User: The target is peptidylprolyl isomerase: MKLLYLLPFLLSSAVAADLQIETVHAVQCDTTAQAGDLVSVHYSGFLEDGTKFDSSYDRNSPLSFKLGSGQVIKGWDQGIVGMCPGEKRKLTIPPELGYGSRGIGPIPANAVLIFDTELVDIAGLPKDEL
The starting minibinder is: SPYYYGAFYILFGALIENLSEEFLEEIFEVAYEFREINKELEEVIAKLKKIVEDENEDAKEMYEIIVLQLKKEDKNRKKKKKQ

Predicted starting complex, target first:
């Protein structure tokens, strides 16, 4: 008797608050953002009700970070991989891939987050000294 | 400004889960002192270093990221004043 029960896995595709990635402005390029790259990203962040809680455009300074390293929320580490410089994506991030049940600053607990993102640059691997 | 805090929130998404509320409050308050009260960069870095000194390795990583960001902001602040 080898009947394994796998039925519970079929329910996640239509209703769950998954990471949603919408390409707003597509760009073709030879080199896409990959895990390990130092990237610069412009963004505007919103709560579900449309409240803007942050924007790098208001500072005229994109956010730089190492993609895929856990330096940013999981929804960003997953949603930015594969972008070309100049590409724009809208990320709808469930709380599990954002800040979870832990509210922080202007972001309430269990918040769904919406980010308009633009990949500004993928740095070569520059020397980190001198 | 809450916009500045937003940038830090994104940078520390994964690390926040391993850090206490008291530690995060201290870090965010020091960032406000730099940005809103215009405290000198060296004073702010010294406070951050003291807060992080007895913490775990995730807090030390956060310290390094914050210091790099504050150095960029301080450079921009000084360039604006030298017009």
């Amino acid at each position: 008797m080898k009947l394994l029960y796998l039925l519970p896995f079929l329910l996640s595709s239509a209703v769950a608050a998954d990471l949603q990635i919408e390409t707003v402005h597509a760009v073709q390029c030879d080199t896409t953002a990959q895990a390990g790259d130092l990237v610069s990203v412009h963004y505007s962040g919103f709560l579900e009700d449309g409240t803007k809680f942050d924007s790098s455009y208001d500072r005229n300074s994109p956010l730089s970070f190492k993609l895929g390293s856990g330096q940013v929320i999981k929804g960003w580490d997953q949603g930015i991989v594969g972008m070309c410089p100049g590409e724009k994506r809208k990320l709808t991030i469930p709380p599990e891939l954002g800040y979870g049940s832990r509210g922080i600053g202007p972001i309430p607990a269990n918040a769904v987050l919406i980010f308009d993102t633009e990949l500004v640059d993928i740095a070569g691997l520059p020397k980190d000294e001198l | 400004s809450p916009y500045y805090y937003g940038a830090f929130y994104i940078l520390f998404g994964a690390l926040i889960e391993n850090l206490s509320e008291e530690f995060l409050e201290e870090i965010f308050e020091v960032a406000y002192e730099f940005r809103e009260i215009n405290k000198e960069l060296e004073e702010v870095i010294a406070k951050l270093k003291k807060i992080v000194e007895d913490e775990n390795e995730d807090a030390k990583e956060m310290y390094e990221i914050i210091v790099l960001q504050l150095k960029k902001e301080d450079k921009n602040r000084k360039k604006k004043k030298k017009q």

Model: All structures and outcomes here are computed predictions for the binding interface, not measurements.

User: What does L11V/I16M/E61H do to the binder?

Model: Predicted binding is about the same, so the starting design remains the incumbent. There, binder L11 rests against target L63, and binder I16 against target Y99, R102 and I104. The mutant cannot be placed reliably, so its contacts are unknown.

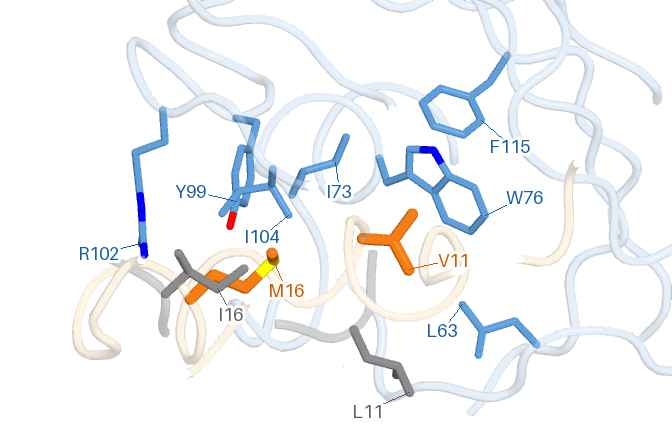
Binder edits I16M and L11V, with old side chains gray, new ones orange, and target residues, including L63, Y99 and I104, blue. Only one of the repeated predictions is pictured each time, with dashes for its possible hydrogen bonds; the text follows the consensus of the predictions, so the two can differ.

User: And I16Y/N76D?

Model: Computed binding goes up, and this becomes the incumbent. Binder Y16 keeps the isoleucine's contacts, while D76, in the binder's third helix, adds a hydrogen bond to target S61. Binder E21 also gains a salt bridge with target R102. Either edit could be responsible.

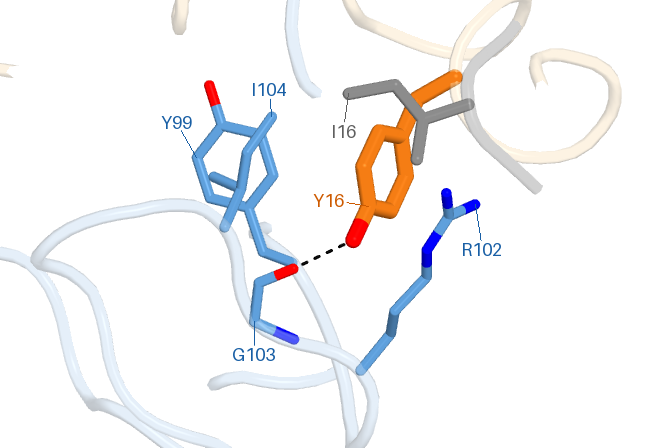
I16Y beside target Y99, R102 and I104.

User: What about S20Y/E61P/Q69I?

Model: It brings a large predicted loss. Isoleucine cannot make binder Q69's hydrogen bonds to the target backbone at P62 and S64, and proline may disrupt the third helix. Both explanations are inferences, since the mutant's placement is uncertain.

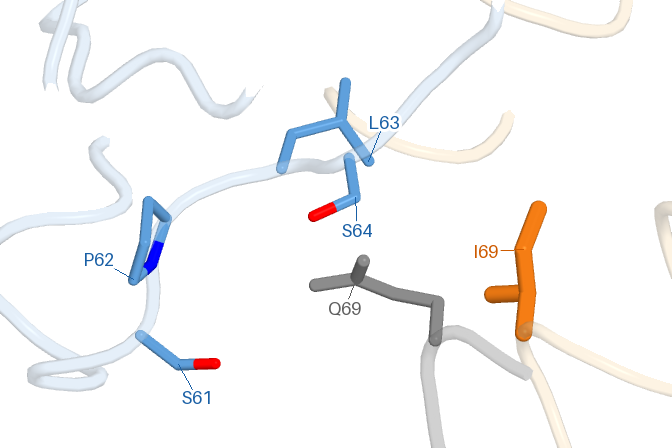
Q69I beside target P62, L63 and S64.

User: How does Y9E/L11A/A14S/L24E fare?

Model: The modelled interaction gets much weaker, with no dependable bound structure. Binder loop residues Y9 and L11 cover target I104, P106 and L63, nonpolar surfaces that a charged glutamate and a small alanine probably suit poorly.

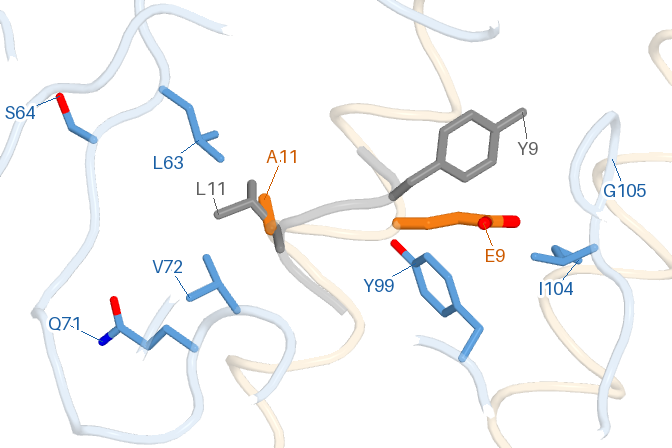
L11A and Y9E with target L63, Y99 and I104.

User: And I10A/I51L/I65L/K72L?

Model: Predicted binding is far weaker. Binder I10 occupies a hydrophobic pocket of target Y43, L63, V72, W76 and F115, which alanine may underfill. Binder I65 and K72 also touch the target, and the new geometry is unclear, so the cause stays open.

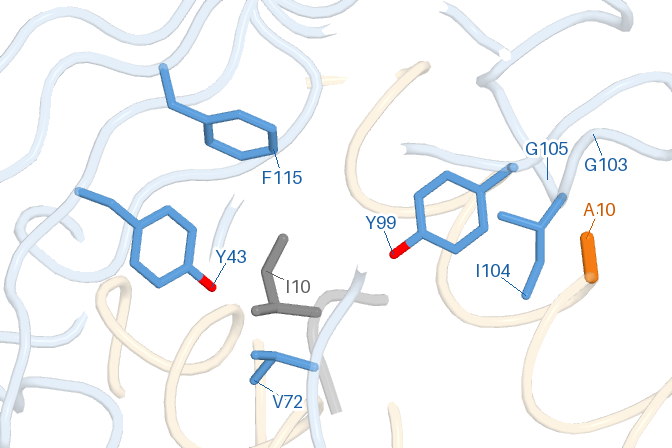
I10A laid onto the incumbent's pose, near target Y43, V72 and F115.

User: What happens with Y9I/I10Q?

Model: The pair is predicted to destabilize the complex greatly, and no trustworthy arrangement emerges. The binder loop loses an aromatic ring and offers a polar amide to the hydrophobic pocket; either could be costly.

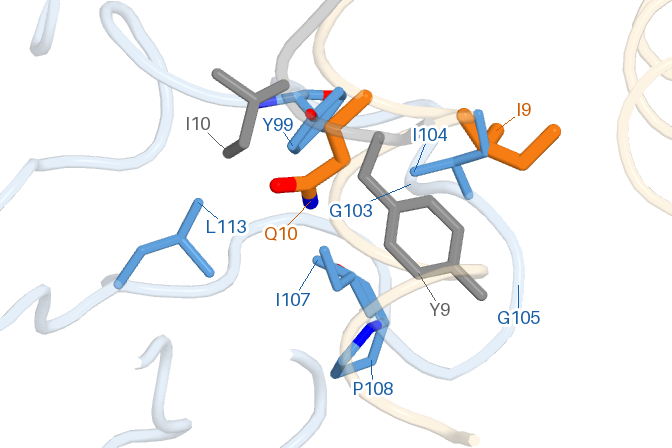
I10Q and Y9I laid onto the incumbent's pose, near target Y99, I104 and I107.

User: What about F8S/I10P/Y16L/N18K?

Model: This is a predicted gain, and all four edits carry forward. Binder P10 sits against target Y43, W76 and F115 and forms a backbone hydrogen bond with target I73. Proline plausibly suits an enzyme that acts on prolyl bonds. Binder S8 hydrogen-bonds to target D54 and R59, whereas phenylalanine had no lasting contact. Binder L16 loses packing against target R102, and K18 makes no consistent contact. No edit's share is isolated.

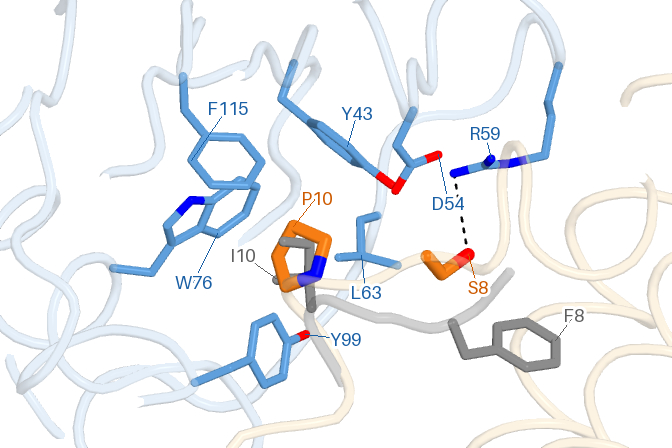
I10P and F8S with target Y43, D54, R59, W76 and F115.

User: And Y4S/L16F/E73D/D76L?

Model: Computed binding goes down sharply, leaving the binder's position unresolved. The edits remove binder Y4's ring from target I104 and binder D76's hydrogen bond to target S61. Shortening binder E73 may also strain its salt bridge with target R59.

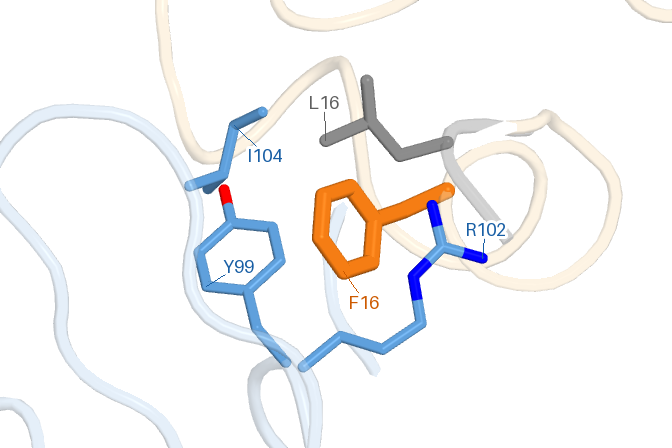
L16F beside target Y99, R102 and I104.

User: How about L11Y/L15G/I37K/K81E?

Model: Predicted binding is stronger, making this the incumbent. Binder Y11 still touches target L63, reaches target V72 and hydrogen-bonds to the target's S64 backbone. Tyrosine's combination of ring and hydroxyl may explain the gain, though the other edits, which lack steady target contacts, could act indirectly.

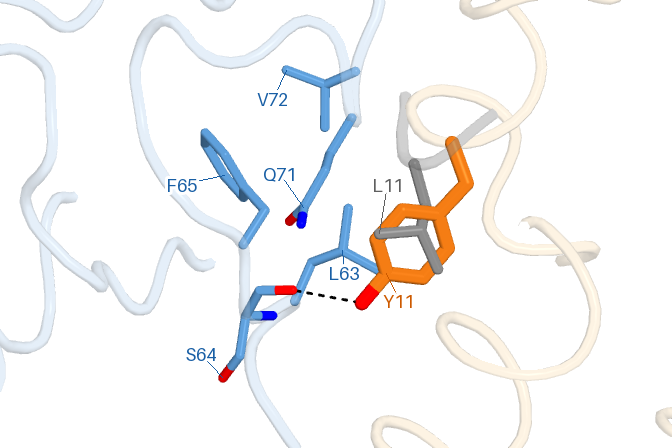
L11Y beside target L63, S64 and V72.

User: What does Y5A/R35Q/I65A do?

Model: The predicted loss is large. Alanine cannot reproduce binder Y5's packing along target K52, F53 and D54 or its hydrogen bond to target D58. Binder R35 and I65, which touch target R59 and Q71 respectively, change too, and no reliable structure separates these effects.

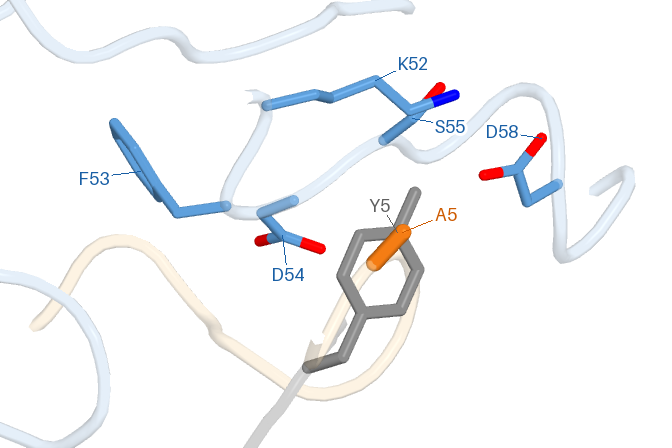
Y5A beside target K52, F53, D54 and D58.

User: And L16Y/L19M/A31I?

Model: The modelled interaction gets stronger, and this mutant takes over as incumbent. Like leucine, binder Y16 lies against target Y99, R102 and I104, but it adds a hydrogen bond to that Y99's backbone, a possible source of the gain. Binder M19 retains a backbone hydrogen bond to target R102, while binder I31 has no regular target partner.

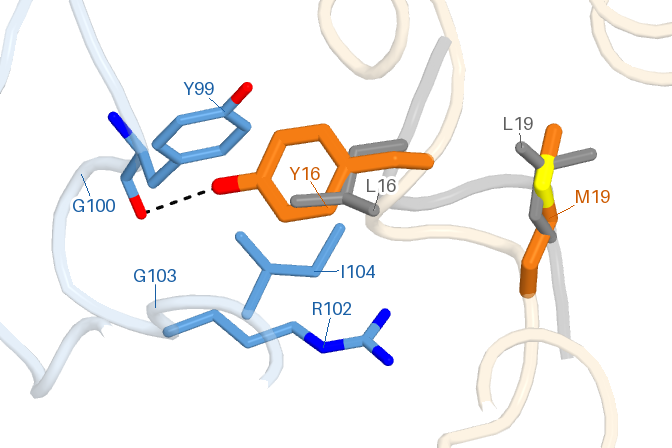
L16Y and L19M with target Y99, R102 and I104.

User: What about P2K/Y5E/E21P?

Model: Predicted binding is much weaker. Binder E5 loses the tyrosine's contacts, perhaps repelled by acidic target D54 and D58. In the binder's first helix, P21 still touches target R102 but cannot form the salt bridge that E21 makes in the incumbent.

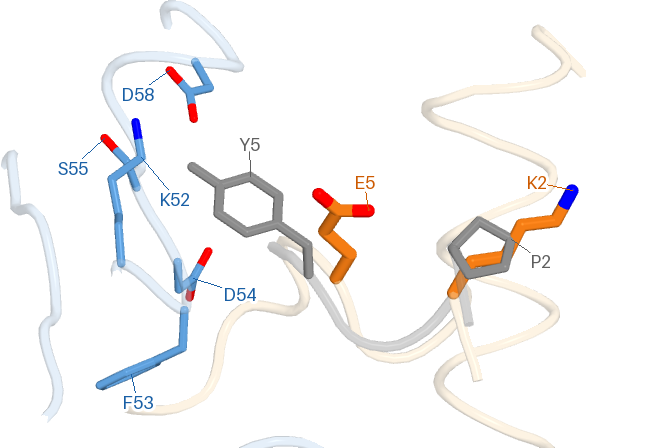
Y5E and P2K with target F53, D54 and D58.

User: How does Y9I/Y11L/L24F/E36I fare?

Model: Computed binding goes down steeply. Binder I9 keeps its backbone hydrogen bonds but no longer reaches target I104, and binder L11 lacks the bond to target S64. Binder Y5 also loses its packing against target K52, F53 and D54, suggesting a wider shift in the loop.

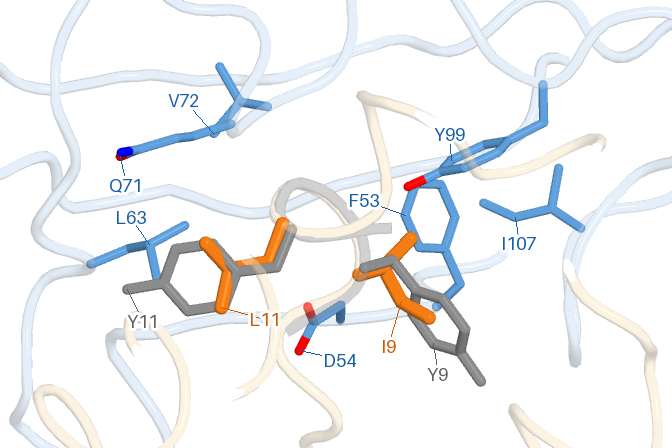
Y9I and Y11L with target F53, D54, L63 and Y99.

User: And A7K/Y11H/Q69L/K72L?

Model: It is predicted to destabilize the complex severely. Binder Q69 and K72 hydrogen-bond to the target stretch from S61 to S64, which leucine side chains cannot do. With the mutant's position in doubt, the loop edits may matter too.

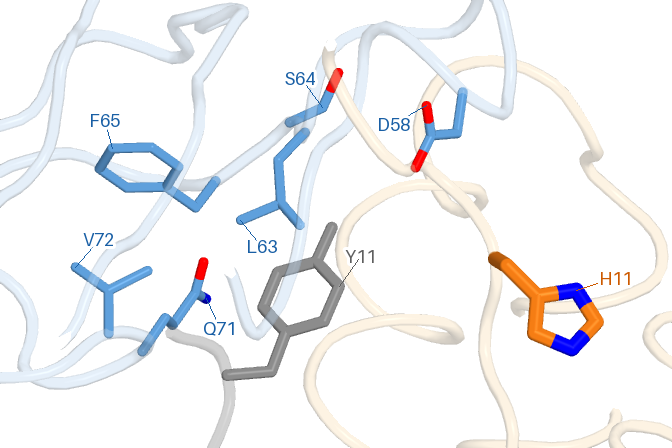
Y11H laid onto the incumbent's pose, near target L63, S64 and V72.

User: What happens with E21H/R35Q/E73S?

Model: The modelled interaction gets far weaker, without a credible bound arrangement. Binder E21 and E73 form salt bridges with target R102 and R59 respectively, so removing their negative charges is a plausible cause.

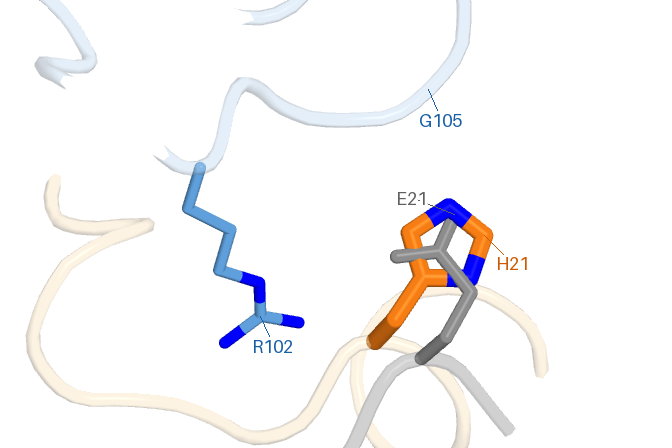
E21H laid onto the incumbent's pose, near target R102 and G105.

User: And Y9N/Y16F/R35D?

Model: A large predicted loss follows. Asparagine probably cannot span binder Y9's broad contact with target F53, I104, P106 and I107, and phenylalanine lacks binder Y16's hydroxyl. The mutant's own contacts are too uncertain to check this.

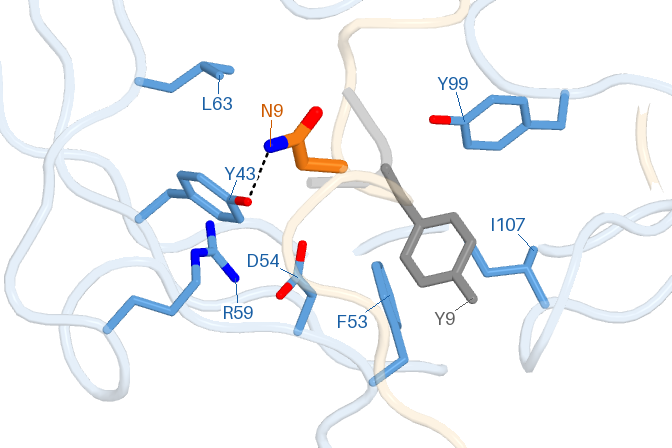
Y9N with target F53, D54, Y99 and I107.

User: What about M19E/R35K?

Model: Predicted binding is far weaker, and the binder has no settled placement. The old contacts do not explain this well: binder M19 bonds to target R102 through its backbone, and lysine preserves binder R35's positive charge beside target R59.

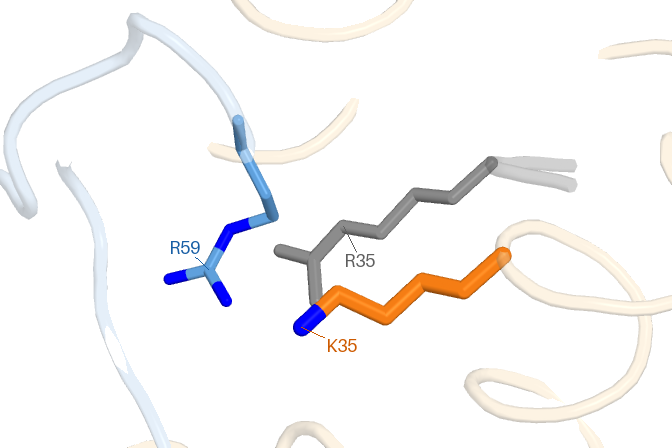
R35K beside target R59.

User: How about S8Y/Y11L/Y16L/K18N?

Model: Computed binding is essentially unchanged, so the incumbent stays. Binder Y8 trades serine's hydrogen bonds for packing against target R59 and L63. That may offset the leucines' loss of hydrogen bonds to the target backbone at S64 and Y99.

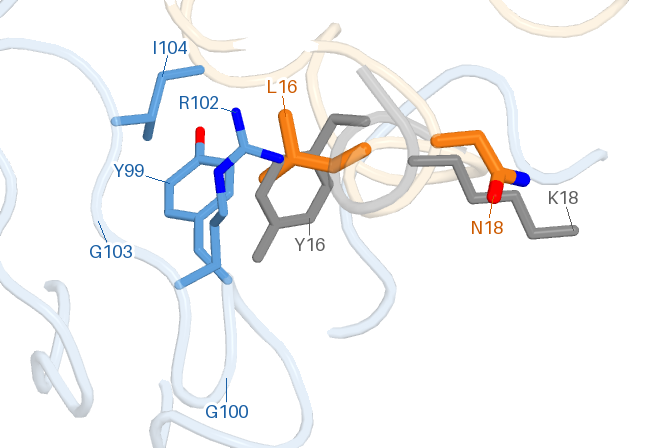
Y16L and K18N with target Y99, R102 and I104.

User: Which design is best overall?

Model: The incumbent, whose predicted binding is far stronger than the starting design's, carries F8S/I10P/L11Y/L15G/I16Y/N18K/L19M/A31I/I37K/N76D/K81E. Its sequence is: SPYYYGASYPYFGAGYEKMSEEFLEEIFEVIYEFREKNKELEEVIAKLKKIVEDENEDAKEMYEIIVLQLKKEDKDRKKKEKQ

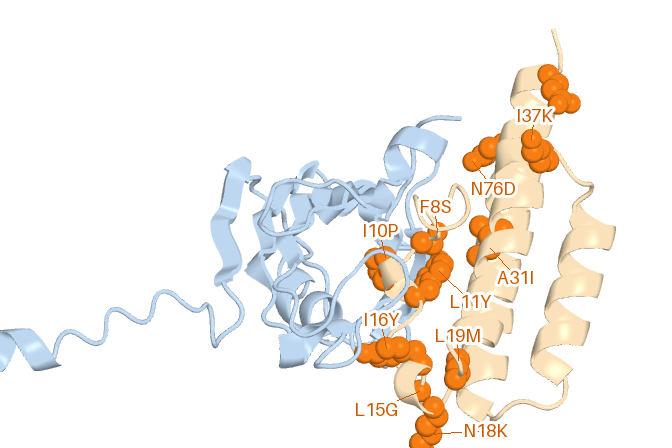
The whole final complex, with the target pale blue, the binder pale orange and side chains that differ from the start as orange spheres.

User: What does this target want from a binder?

Model: The predictions favor a binder loop with proline at 10 in the pocket of target Y43, W76 and F115, supported by tyrosines at binder 5 and 9 against target F53 and D54. Serine at binder 8 and tyrosines at 11 and 16 supply hydrogen bonds, although a mutant with tyrosine at 8 and leucines at 11 and 16 does about as well.

On the helices, they favor acidic binder E21 and E73 facing target R102 and R59, and hydrogen-bond donors at binder 69 and 72 facing target P62 and S64. They also favor keeping binder R35, despite its like-charged neighbor.

They disfavor alanine or glutamine at binder 10, losing the rings at 5 or 9, and nonpolar replacements at 69 or 72. Because every mutant combines edits, each single-position preference is an inference.